# Side-chain swaps in a nanobody against a Bacillus recombinase

The target is a resolvase/invertase-type recombinase catalytic domain-containing protein from Bacillus.

Target sequence: MIYGYVRKSSEIQKPMLLKNIEELNQAGAEKVYCEIASESSEEKQALNELIAGLKSGDEVYLLGFNHLSRNESEVKSILEEIKARGAETKVLTK

Starting nanobody, numbered sequentially along the chain: EVQLLESGGGEVQPGGSLRLSCAASGFAIRSSTMSWYRQAPGKQREWVSTIYGDGAIYYAESVKGRFTISRDNAKNTLYLQMSSLRAEDTAVYYCAKKQITERENFMIIHLYWGQGTLVTVKP

Structure prediction before any mutation:
């Protein structure tokens, strides 16, 4: 399955969240997890549920790695976990 | 199980008309968010029109005034009436259901869509 993930850090960004969901859908994401959450991994409940459900052959579409985290080490750890589940990550570029 | 089955595609002359149908099963369309998308060869999927559960209707600018989305709740069927067709309207047309699942602290948006029906506008 092709998943998408989008995160914003505050409610002020909610209109951009909806636009991002449509961008992911147009690129081929069938199921998009979306949340308003801080950089803490404990608060990224949508991302955690998405990762927990990944199967081999799945794909995760992102509009940018900053959606996973602004911390580069955390991004790397998340990408390694996705890959360990047999899934691939694709960052969509304009 | 959500299933969407498009029909009514075919070849048509420029300026012609077609009506597309989308038979829905596994859910009631009366209160659902339903959309039409299209994909021309070699291009990204493009949004065409949406009808919301409350009856609000929106169109992409490229089709506004030429296409009409509607539904028949008794037949559980979505329609797209297309008129004044142009060569750039040639595409596979997809019916879609947008399902929102709310969790306590986040949302999941699931897009279900069918196999598509081909519309070809002759040169």
């Amino acid at each position: 399955m092709i998943y998408g993930y989008v995160r914003k850090s505050s409610e002020i960004q909610k209109p951009m969240l909806l636009k991002n969901i449509e961008e992911l859908n147009q690129a081929g994401a069938e199921k998009v997890y979306c949340e308003i959450a801080s950089e803490s991994s404990e608060e990224k409940q949508a991302l955690n549920e998405l990762i927990a459900g990944l199967k081999s052959g799945d794909e995760v579409y992102l509009l940018g790695f900053n959606h996973l985290s602004r911390n580069e080490s955390e991004v790397k750890s998340i990408l390694e976990e996705i890959k360990a589940r047999g899934a691939e990550t694709k960052v969509l570029t304009k | 199980e959500v299933q969407l089955l498009e029909s009514g595609g075919g070849e048509v002359q420029p300026g012609g008309s077609l009506r597309l149908s989308c038979a829905a099963s596994g859910f009631a369309i009366r209160s659902s968010t339903m959309s039409w998308y299209r994909q021309a060869p070699g291009k990204q999927r493009e949004w065409v029109s949406t009808i919301y559960g409350d009856g609000a209707i929106y169109y992409a600018e490229s089709v506004k005034g030429r296409f009409t989305i509607s539904r028949d709740n008794a037949k559980n069927t979505l329609y797209l009436q297309m008129s004044s067709l142009r060569a750039e309207d040639t595409a596979v047309y997809y019916c879609a259901k947008k399902q929102i699942t709310e969790r306590e602290n986040f949302m999941i948006i699931h897009l279900y869509w069918g196999q598509g029906t081909l519309v070809t506008v002759k040169p």

Every structure and outcome here is a computer prediction, with nothing measured in a lab.

## I108V

Q: What happens when Ile108, in the binder's CDR3 loop, is shortened to valine?

A: I108V is predicted to be tolerated, and the starting design remains the reference, the best design so far. Both side chains rest against target Lys31 and Tyr33, so isoleucine's extra carbon appears dispensable.

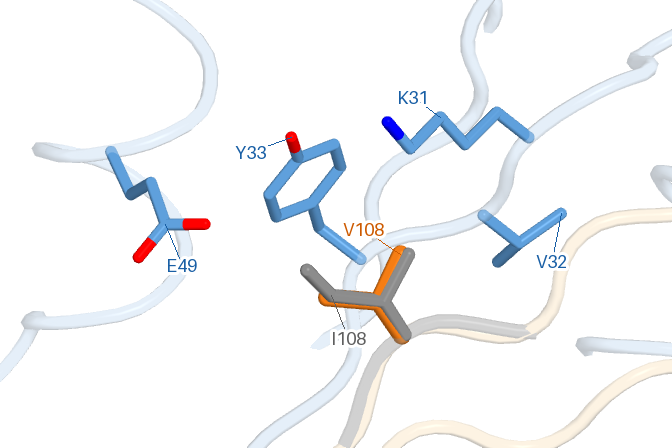
I108V, with the old side chain in gray, the new one in orange, and target Lys31, Val32, Tyr33 and Glu49 in blue. Here and below, any dashes link polar atoms that lie close in one sampled model; the text follows the consensus of the predictions, so the two can differ.

## R103W and I108L

Q: How does CDR3 fare with tryptophan at 103 and leucine at 108?

A: With R103W and I108L, computed binding goes down sharply. In the reference, binder Arg103 forms a salt bridge with target Glu49, which tryptophan cannot make. The mutant cannot be placed reliably on the target, however, so its contacts are unknown and neither swap can be singled out.

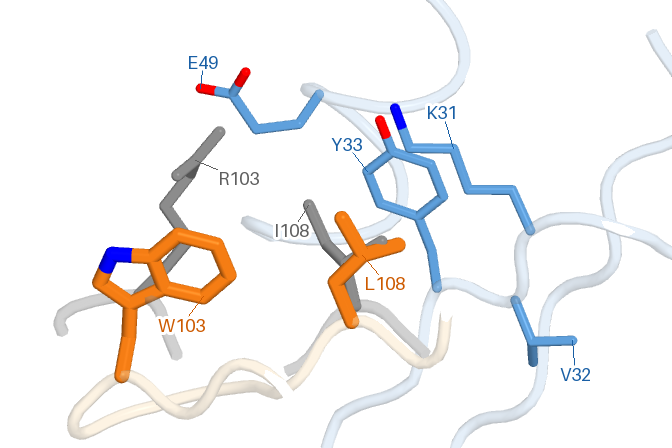
R103W and I108L with target Lys31, Tyr33 and Glu49.

## F106D and L111W

Q: What if CDR3 trades its ring at 106 for an acid and acquires a tryptophan at 111?

A: F106D with L111W leaves computed binding about level, and the reference stands. Binder Phe106 touches target Tyr33, Glu35, Gln45, Ala46 and Glu49. Aspartate keeps only Ala46 and the like-charged Glu35.

Binder Trp111 retains leucine's contact with target Asn25 and also reaches Ile21 and Val32. Elsewhere, hydrogen bonds to target Glu22 and Gln45 vanish, while a backbone bond to Ile36 appears. The gains may offset the losses.

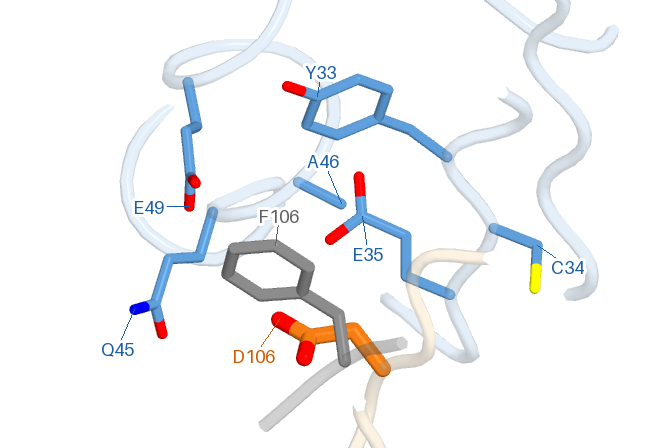
F106D with target Tyr33, Glu35, Gln45, Ala46 and Glu49.

## I108Y

Q: How does an aromatic ring suit binder position 108?

A: The I108Y mutant is a poorer predicted binder. Tyrosine may be too bulky for isoleucine's place against target Lys31 and Tyr33, but the modelled complex is too uncertain to confirm this.

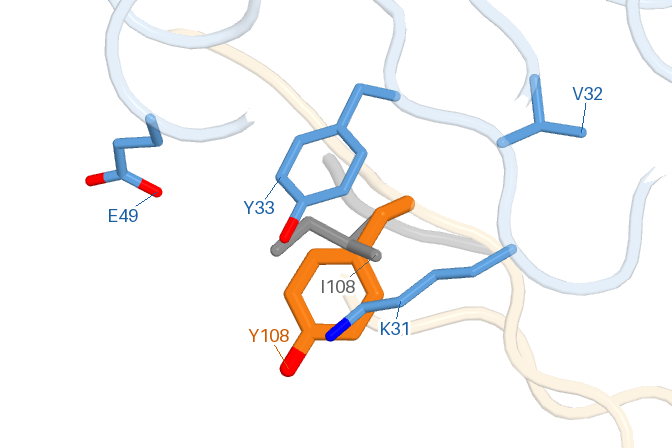
I108Y beside target Lys31, Val32 and Tyr33.

## I109V and H110E

Q: What follows from trimming binder Ile109 to valine and replacing His110 with glutamate?

A: I109V and H110E are predicted to boost binding, and this mutant becomes the reference. Binder Val109 still touches target Ile21 and hydrogen bonds to Val32, backbone to backbone. Binder Glu110 lies against target Lys31, as histidine does. An acid plausibly suits that positive neighbor, although no salt bridge appears and the two swaps are not separated.

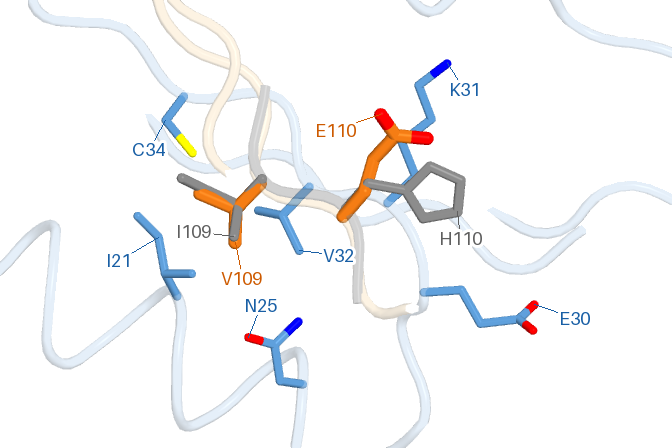
I109V and H110E with target Ile21, Lys31 and Val32.

## I108W and V109M

Q: How does CDR3 respond to larger side chains at both 108 and 109?

A: I108W with V109M is expected to give a weaker binder. Binder Trp108 still meets target Lys31 and Tyr33, and binder Met109 reaches beyond target Ile21 to Asn25 and Val32.

Binder Arg103 loses its salt bridge to target Glu49, while binder Glu102 gains one to target Lys14. Binder Tyr37 also switches its hydrogen bond from target Glu22 to Asn25. The added bulk may be shifting the whole fit.

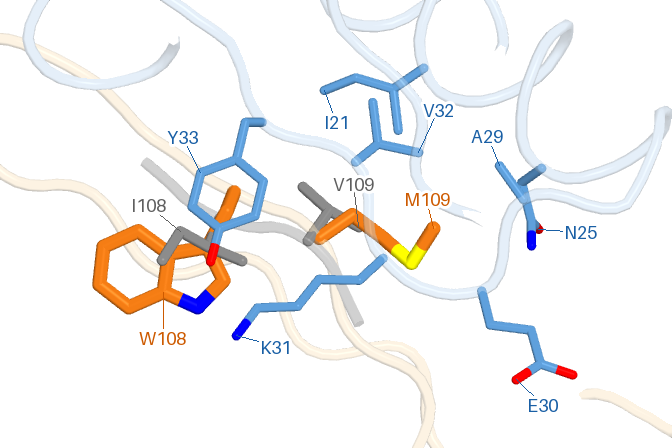
I108W and V109M with target Ile21, Asn25, Lys31 and Tyr33.

## F106D and E110D

Q: What do aspartates at binder positions 106 and 110 do?

A: Computed binding goes down with F106D and E110D. Binder Asp106 again gives up much of the ring's contact and sits near the negative target Glu35, and binder Asn105 loses its hydrogen bond to target Gln45. Binder Asp110 still touches target Lys31. The visible losses cluster around 106, though either swap could contribute.

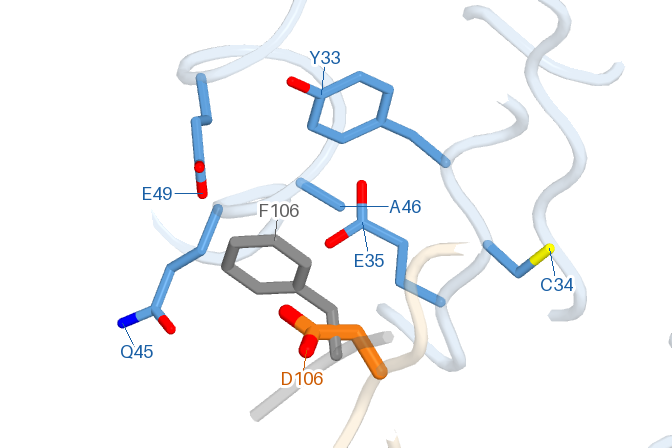
F106D among target Tyr33, Glu35, Gln45 and Ala46.

## Y58Q

Q: What happens when glutamine replaces Tyr58 in the binder's CDR2?

A: Y58Q is predicted to be highly advantageous and is carried into a new reference. Tyrosine has no steady target contact, whereas the slimmer, more flexible glutamine hydrogen bonds to target Gln26.

The surroundings adjust too. Binder Tyr37 moves its hydrogen bond from target Glu22 to the Asn25 backbone, binder Arg45 forms a salt bridge with target Glu30, and binder Tyr52 settles against target Glu22. The swap seems to let the nanobody's body sit more closely on this helix.

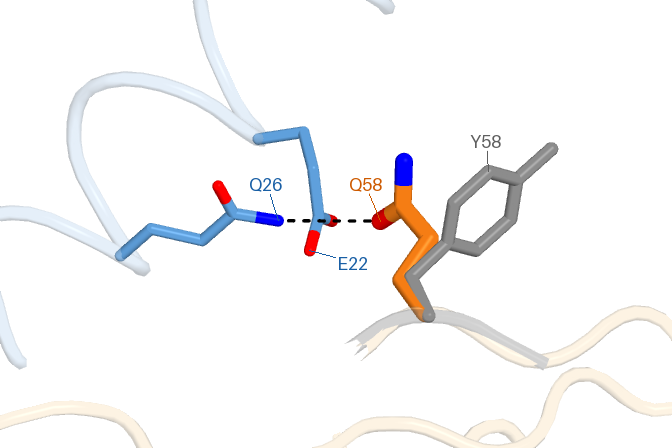
Y58Q with target Glu22 and Gln26, the old binder laid onto the new pose.

## I108L and L111Y

Q: How do leucine at 108 and tyrosine at 111 work together in CDR3?

A: I108L and L111Y are predicted to diminish binding greatly. Both positions keep their contacts, binder Tyr111 adds a hydrogen bond to target Glu22, and binder Glu110 gains a salt bridge to target Lys31. Yet the binder's framework residues Tyr37, Arg45 and Trp47 lose their respective links to target Asn25, Glu30 and Gln26. Those losses may outweigh the local gains.

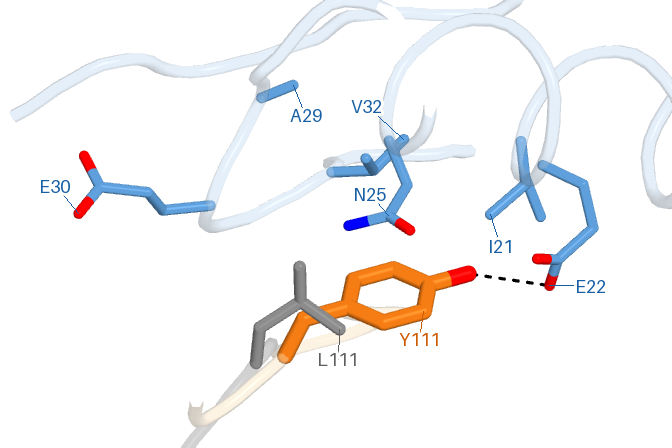
L111Y with target Glu22, Asn25 and Glu30.

## I108D

Q: What does a negative charge do at binder position 108?

A: I108D is predicted to be severely damaging. Aspartate still touches target Lys31 and Tyr33, but binder Arg103 now lies near the like-charged Lys31. An acid beside a lysine looks attractive, yet the lysine's hydrocarbon stem and the tyrosine ring probably form a surface that prefers a nonpolar partner.

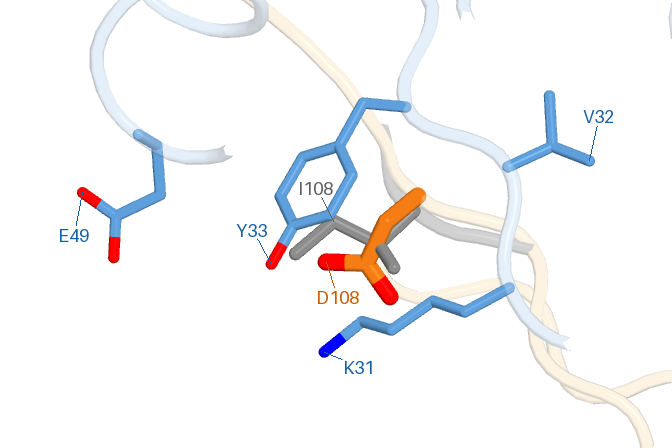
I108D beside target Lys31, Val32 and Tyr33.

## Y52L and I108V

Q: What comes of pairing leucine at 52 in CDR2 with valine at 108 in CDR3?

A: Computed binding goes up with Y52L and I108V, and both join the reference. Binder Leu52 gives up tyrosine's hydrogen bond and contact with target Glu22, but binder Thr50 now hydrogen bonds to that glutamate. Binder Lys98 gains a hydrogen bond to target Asn25, and binder Trp113 meets target Glu30.

Binder Val108 keeps isoleucine's contacts. Its neutral showing alone points toward Y52L as the cause, although that comparison uses an earlier reference.

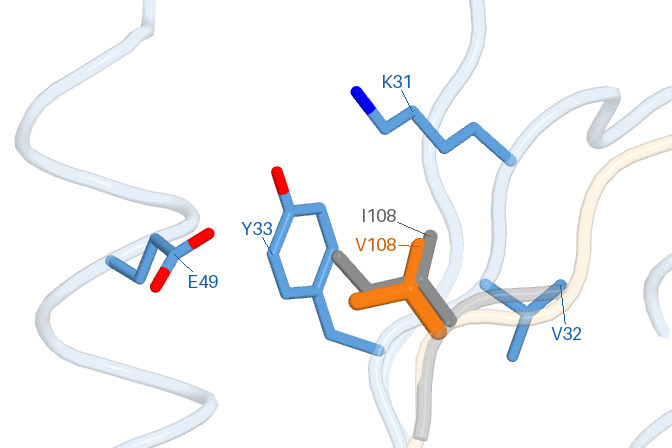
I108V with target Lys31, Val32 and Tyr33.

## T33S and E110R

Q: What if serine replaces Thr33 in CDR1 while the charge at 110 in CDR3 is reversed?

A: The mutant with T33S and E110R is a much poorer predicted binder. Binder residue 33 only grazes target Glu22 in either form. Binder Arg110 replaces glutamate's contact with a positive charge close to target Lys31, making repulsion the likeliest explanation, though the swap is not tested alone.

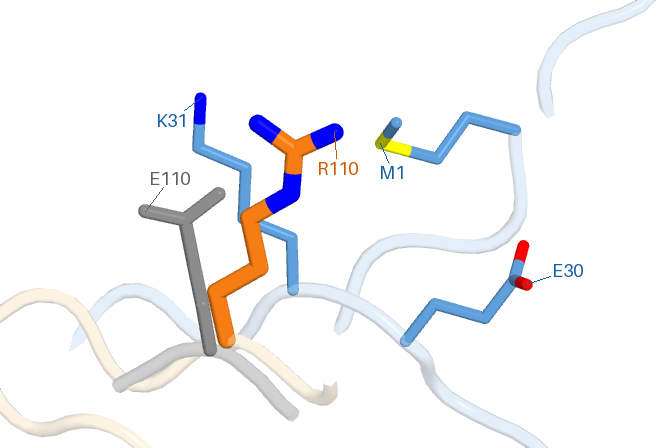
E110R with target Met1, Glu30 and Lys31.

## T33V and T50D

Q: How does the binder fare when Thr33 becomes valine and Thr50, in CDR2, becomes aspartate?

A: T33V and T50D send computed binding far down. Binder Val33 loses only a marginal contact. Binder Asp50 loses threonine's hydrogen bond to target Glu22 and merely brushes Gln26. The salt bridge from binder Lys98 to Glu22 also goes, as does binder Trp113's contact with target Glu30. A second acid plausibly disrupts the network around Glu22.

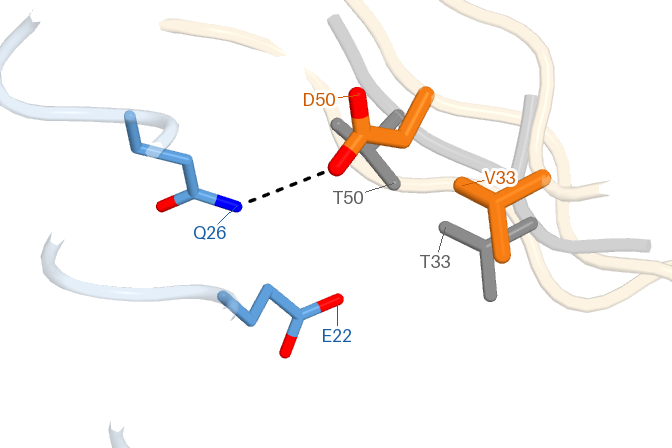
T33V and T50D with target Glu22 and Gln26.

## V108D

Q: How does aspartate at binder position 108 compare with valine?

A: V108D is expected to make a far weaker binder. Contact with target Lys31 and Tyr33 persists, but binder Arg103 loses its salt bridge to target Glu49, and binder Trp113 leaves target Glu30. Aspartate now fares badly as a lone swap in two backgrounds, supporting a nonpolar preference here.

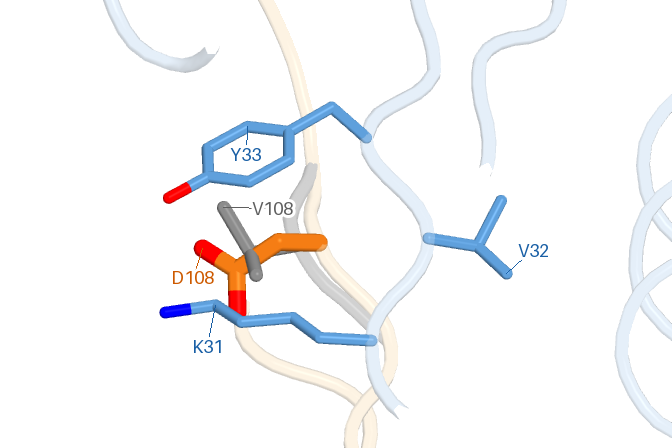
V108D beside target Lys31, Val32 and Tyr33.

## F106D

Q: What does aspartate at binder position 106 do on its own?

A: F106D is predicted to diminish binding. The ring's contacts with target Tyr33, Gln45 and Glu49 disappear, and the acid sits near target Glu35. Binder Asn105 and Trp113 also lose their partners. New links from binder Glu102 to target Lys14 and from binder Met107 to target Leu17 apparently cannot compensate. In hindsight, L111W may mask this cost in the earlier pairing.

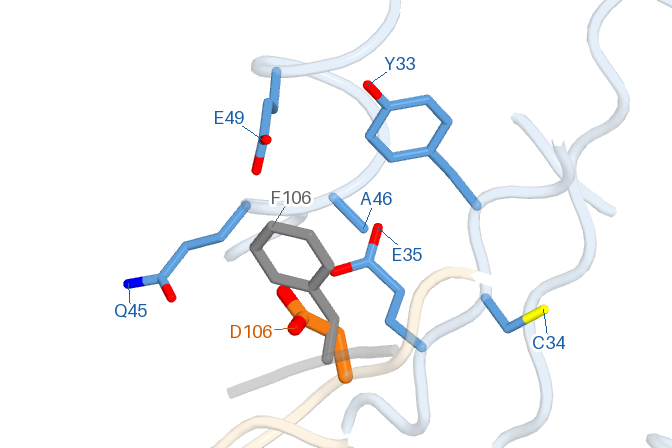
F106D with target Tyr33, Glu35, Gln45 and Glu49.

## S35N

Q: What is the effect of enlarging Ser35, in the binder's CDR1, to asparagine?

A: S35N is predicted to be damaging. Serine skims target Glu22, while asparagine finds no steady partner. Binder Thr50 loses its hydrogen bond to Glu22 and binder Trp113 its contact with target Glu30, although binder Glu110 gains a salt bridge to target Lys31. A small residue at 35 may leave its neighbors room to engage.

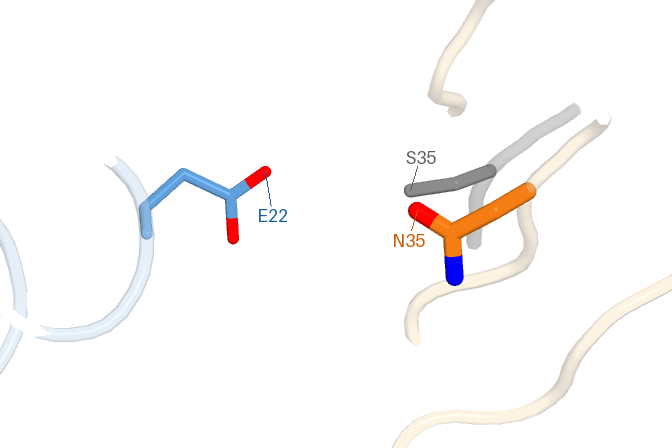
S35N with target Glu22.

## V109Q

Q: How does a polar amide serve in place of binder Val109?

A: V109Q yields a poorer predicted binder. Glutamine keeps the contact with target Ile21 and the backbone bond to Val32, and adds a hydrogen bond to Asn25. Binder Glu110 gains a salt bridge to target Lys31, while binder Trp113 loses target Glu30. Burying an amide against the nonpolar Ile21 may cost more than the new bonds repay.

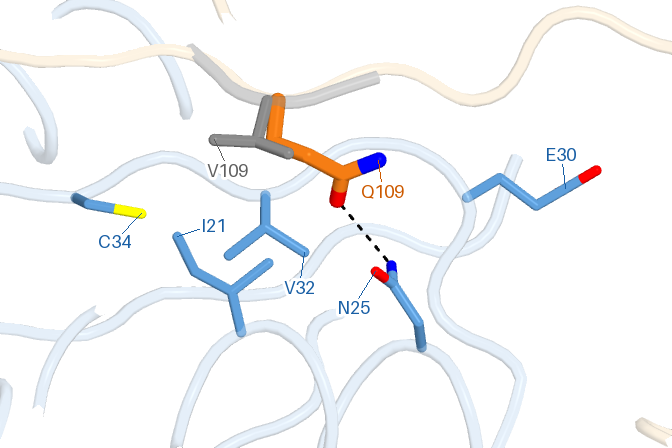
V109Q with target Ile21, Asn25 and Val32.

## T50I and E110V

Q: What happens when binder positions 50 and 110 both turn nonpolar?

A: Computed binding drops steeply with T50I and E110V. Binder Ile50 lacks the hydroxyl that bonds to target Glu22 and makes no lasting contact. Binder Val110 touches target Lys31 without offering an opposite charge, and binder Trp113 loses target Glu30. Either swap could account for the drop.

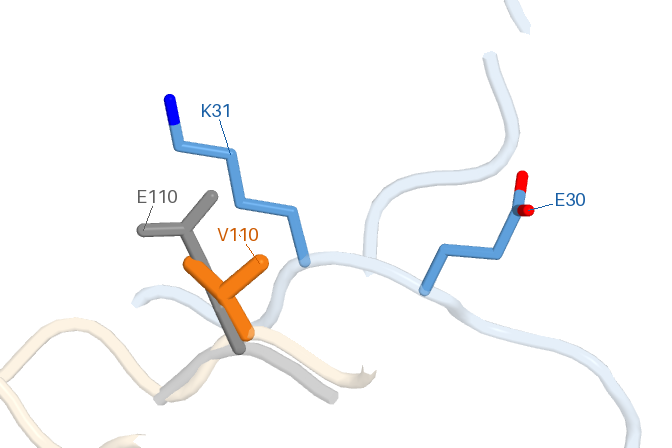
E110V with target Glu30 and Lys31.

## E110Q and L111E

Q: What if CDR3's negative charge moves from 110 to 111?

A: E110Q with L111E is predicted to be very damaging. Both positions keep their contacts, but binder Tyr37, Thr50 and Gln58 lose their hydrogen bonds to target Asn25, Glu22 and Gln26, respectively. An acid in leucine's place may unsettle the fit along the helix, and removing the charge beside target Lys31 may add to the cost.

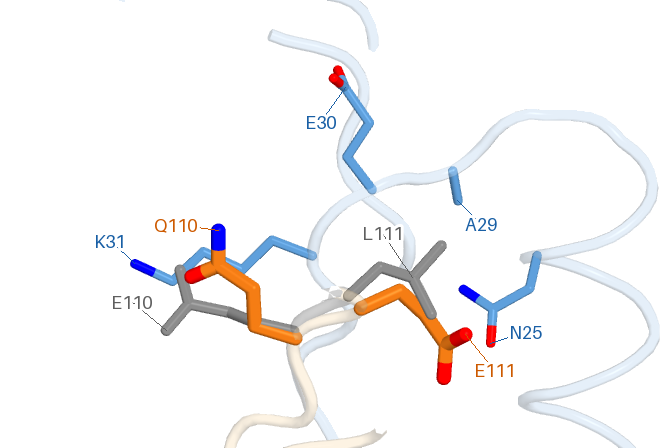
E110Q and L111E with target Asn25, Glu30 and Lys31.

## Y52L, Y58Q, I108V, I109V and H110E together

The best design overall carries these five swaps. It is expected to be a far stronger binder than the starting nanobody, and its interface is predicted with confidence.

Final sequence: EVQLLESGGGEVQPGGSLRLSCAASGFAIRSSTMSWYRQAPGKQREWVSTILGDGAIQYAESVKGRFTISRDNAKNTLYLQMSSLRAEDTAVYYCAKKQITERENFMVVELYWGQGTLVTVKP

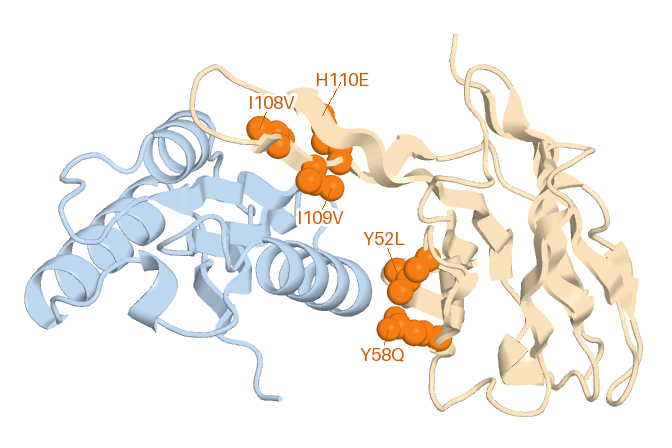
The final complex, with the target in pale blue, the binder in pale orange and the side chains that differ from the start as orange spheres.

## What this target wants from a binder

The predictions favor a CDR3 that runs alongside a target strand, with binder Met107, Val109 and Leu111 making backbone hydrogen bonds to target Cys34, Val32 and Glu30. Along this stretch they prefer phenylalanine at 106, valine or isoleucine at 108, compact valine at 109 against target Ile21, glutamate at 110 beside target Lys31, and a nonpolar residue such as leucine at 111. Binder Arg103 and Asn105 add polar links to target Glu49 and Gln45.

They also favor polar partners for the target helix bearing Glu22, Asn25 and Gln26. The binder supplies hydroxyls from Tyr37 and Thr50, an amide from Gln58 and a positive charge from Lys98, with a small serine at 35 nearby. Its framework Trp47 and Trp113 rest against target Gln26 and Glu30.

The predictions disfavor aspartate at binder positions 106 and 108, tyrosine at 108, glutamine at 109 and asparagine at 35. Paired swaps also warn, less certainly, against leucine or tryptophan at 108, arginine at 110, glutamate at 111 and replacing Thr50. Several mutants gain a bond yet lose computed binding, so each swap is best judged across the whole interface.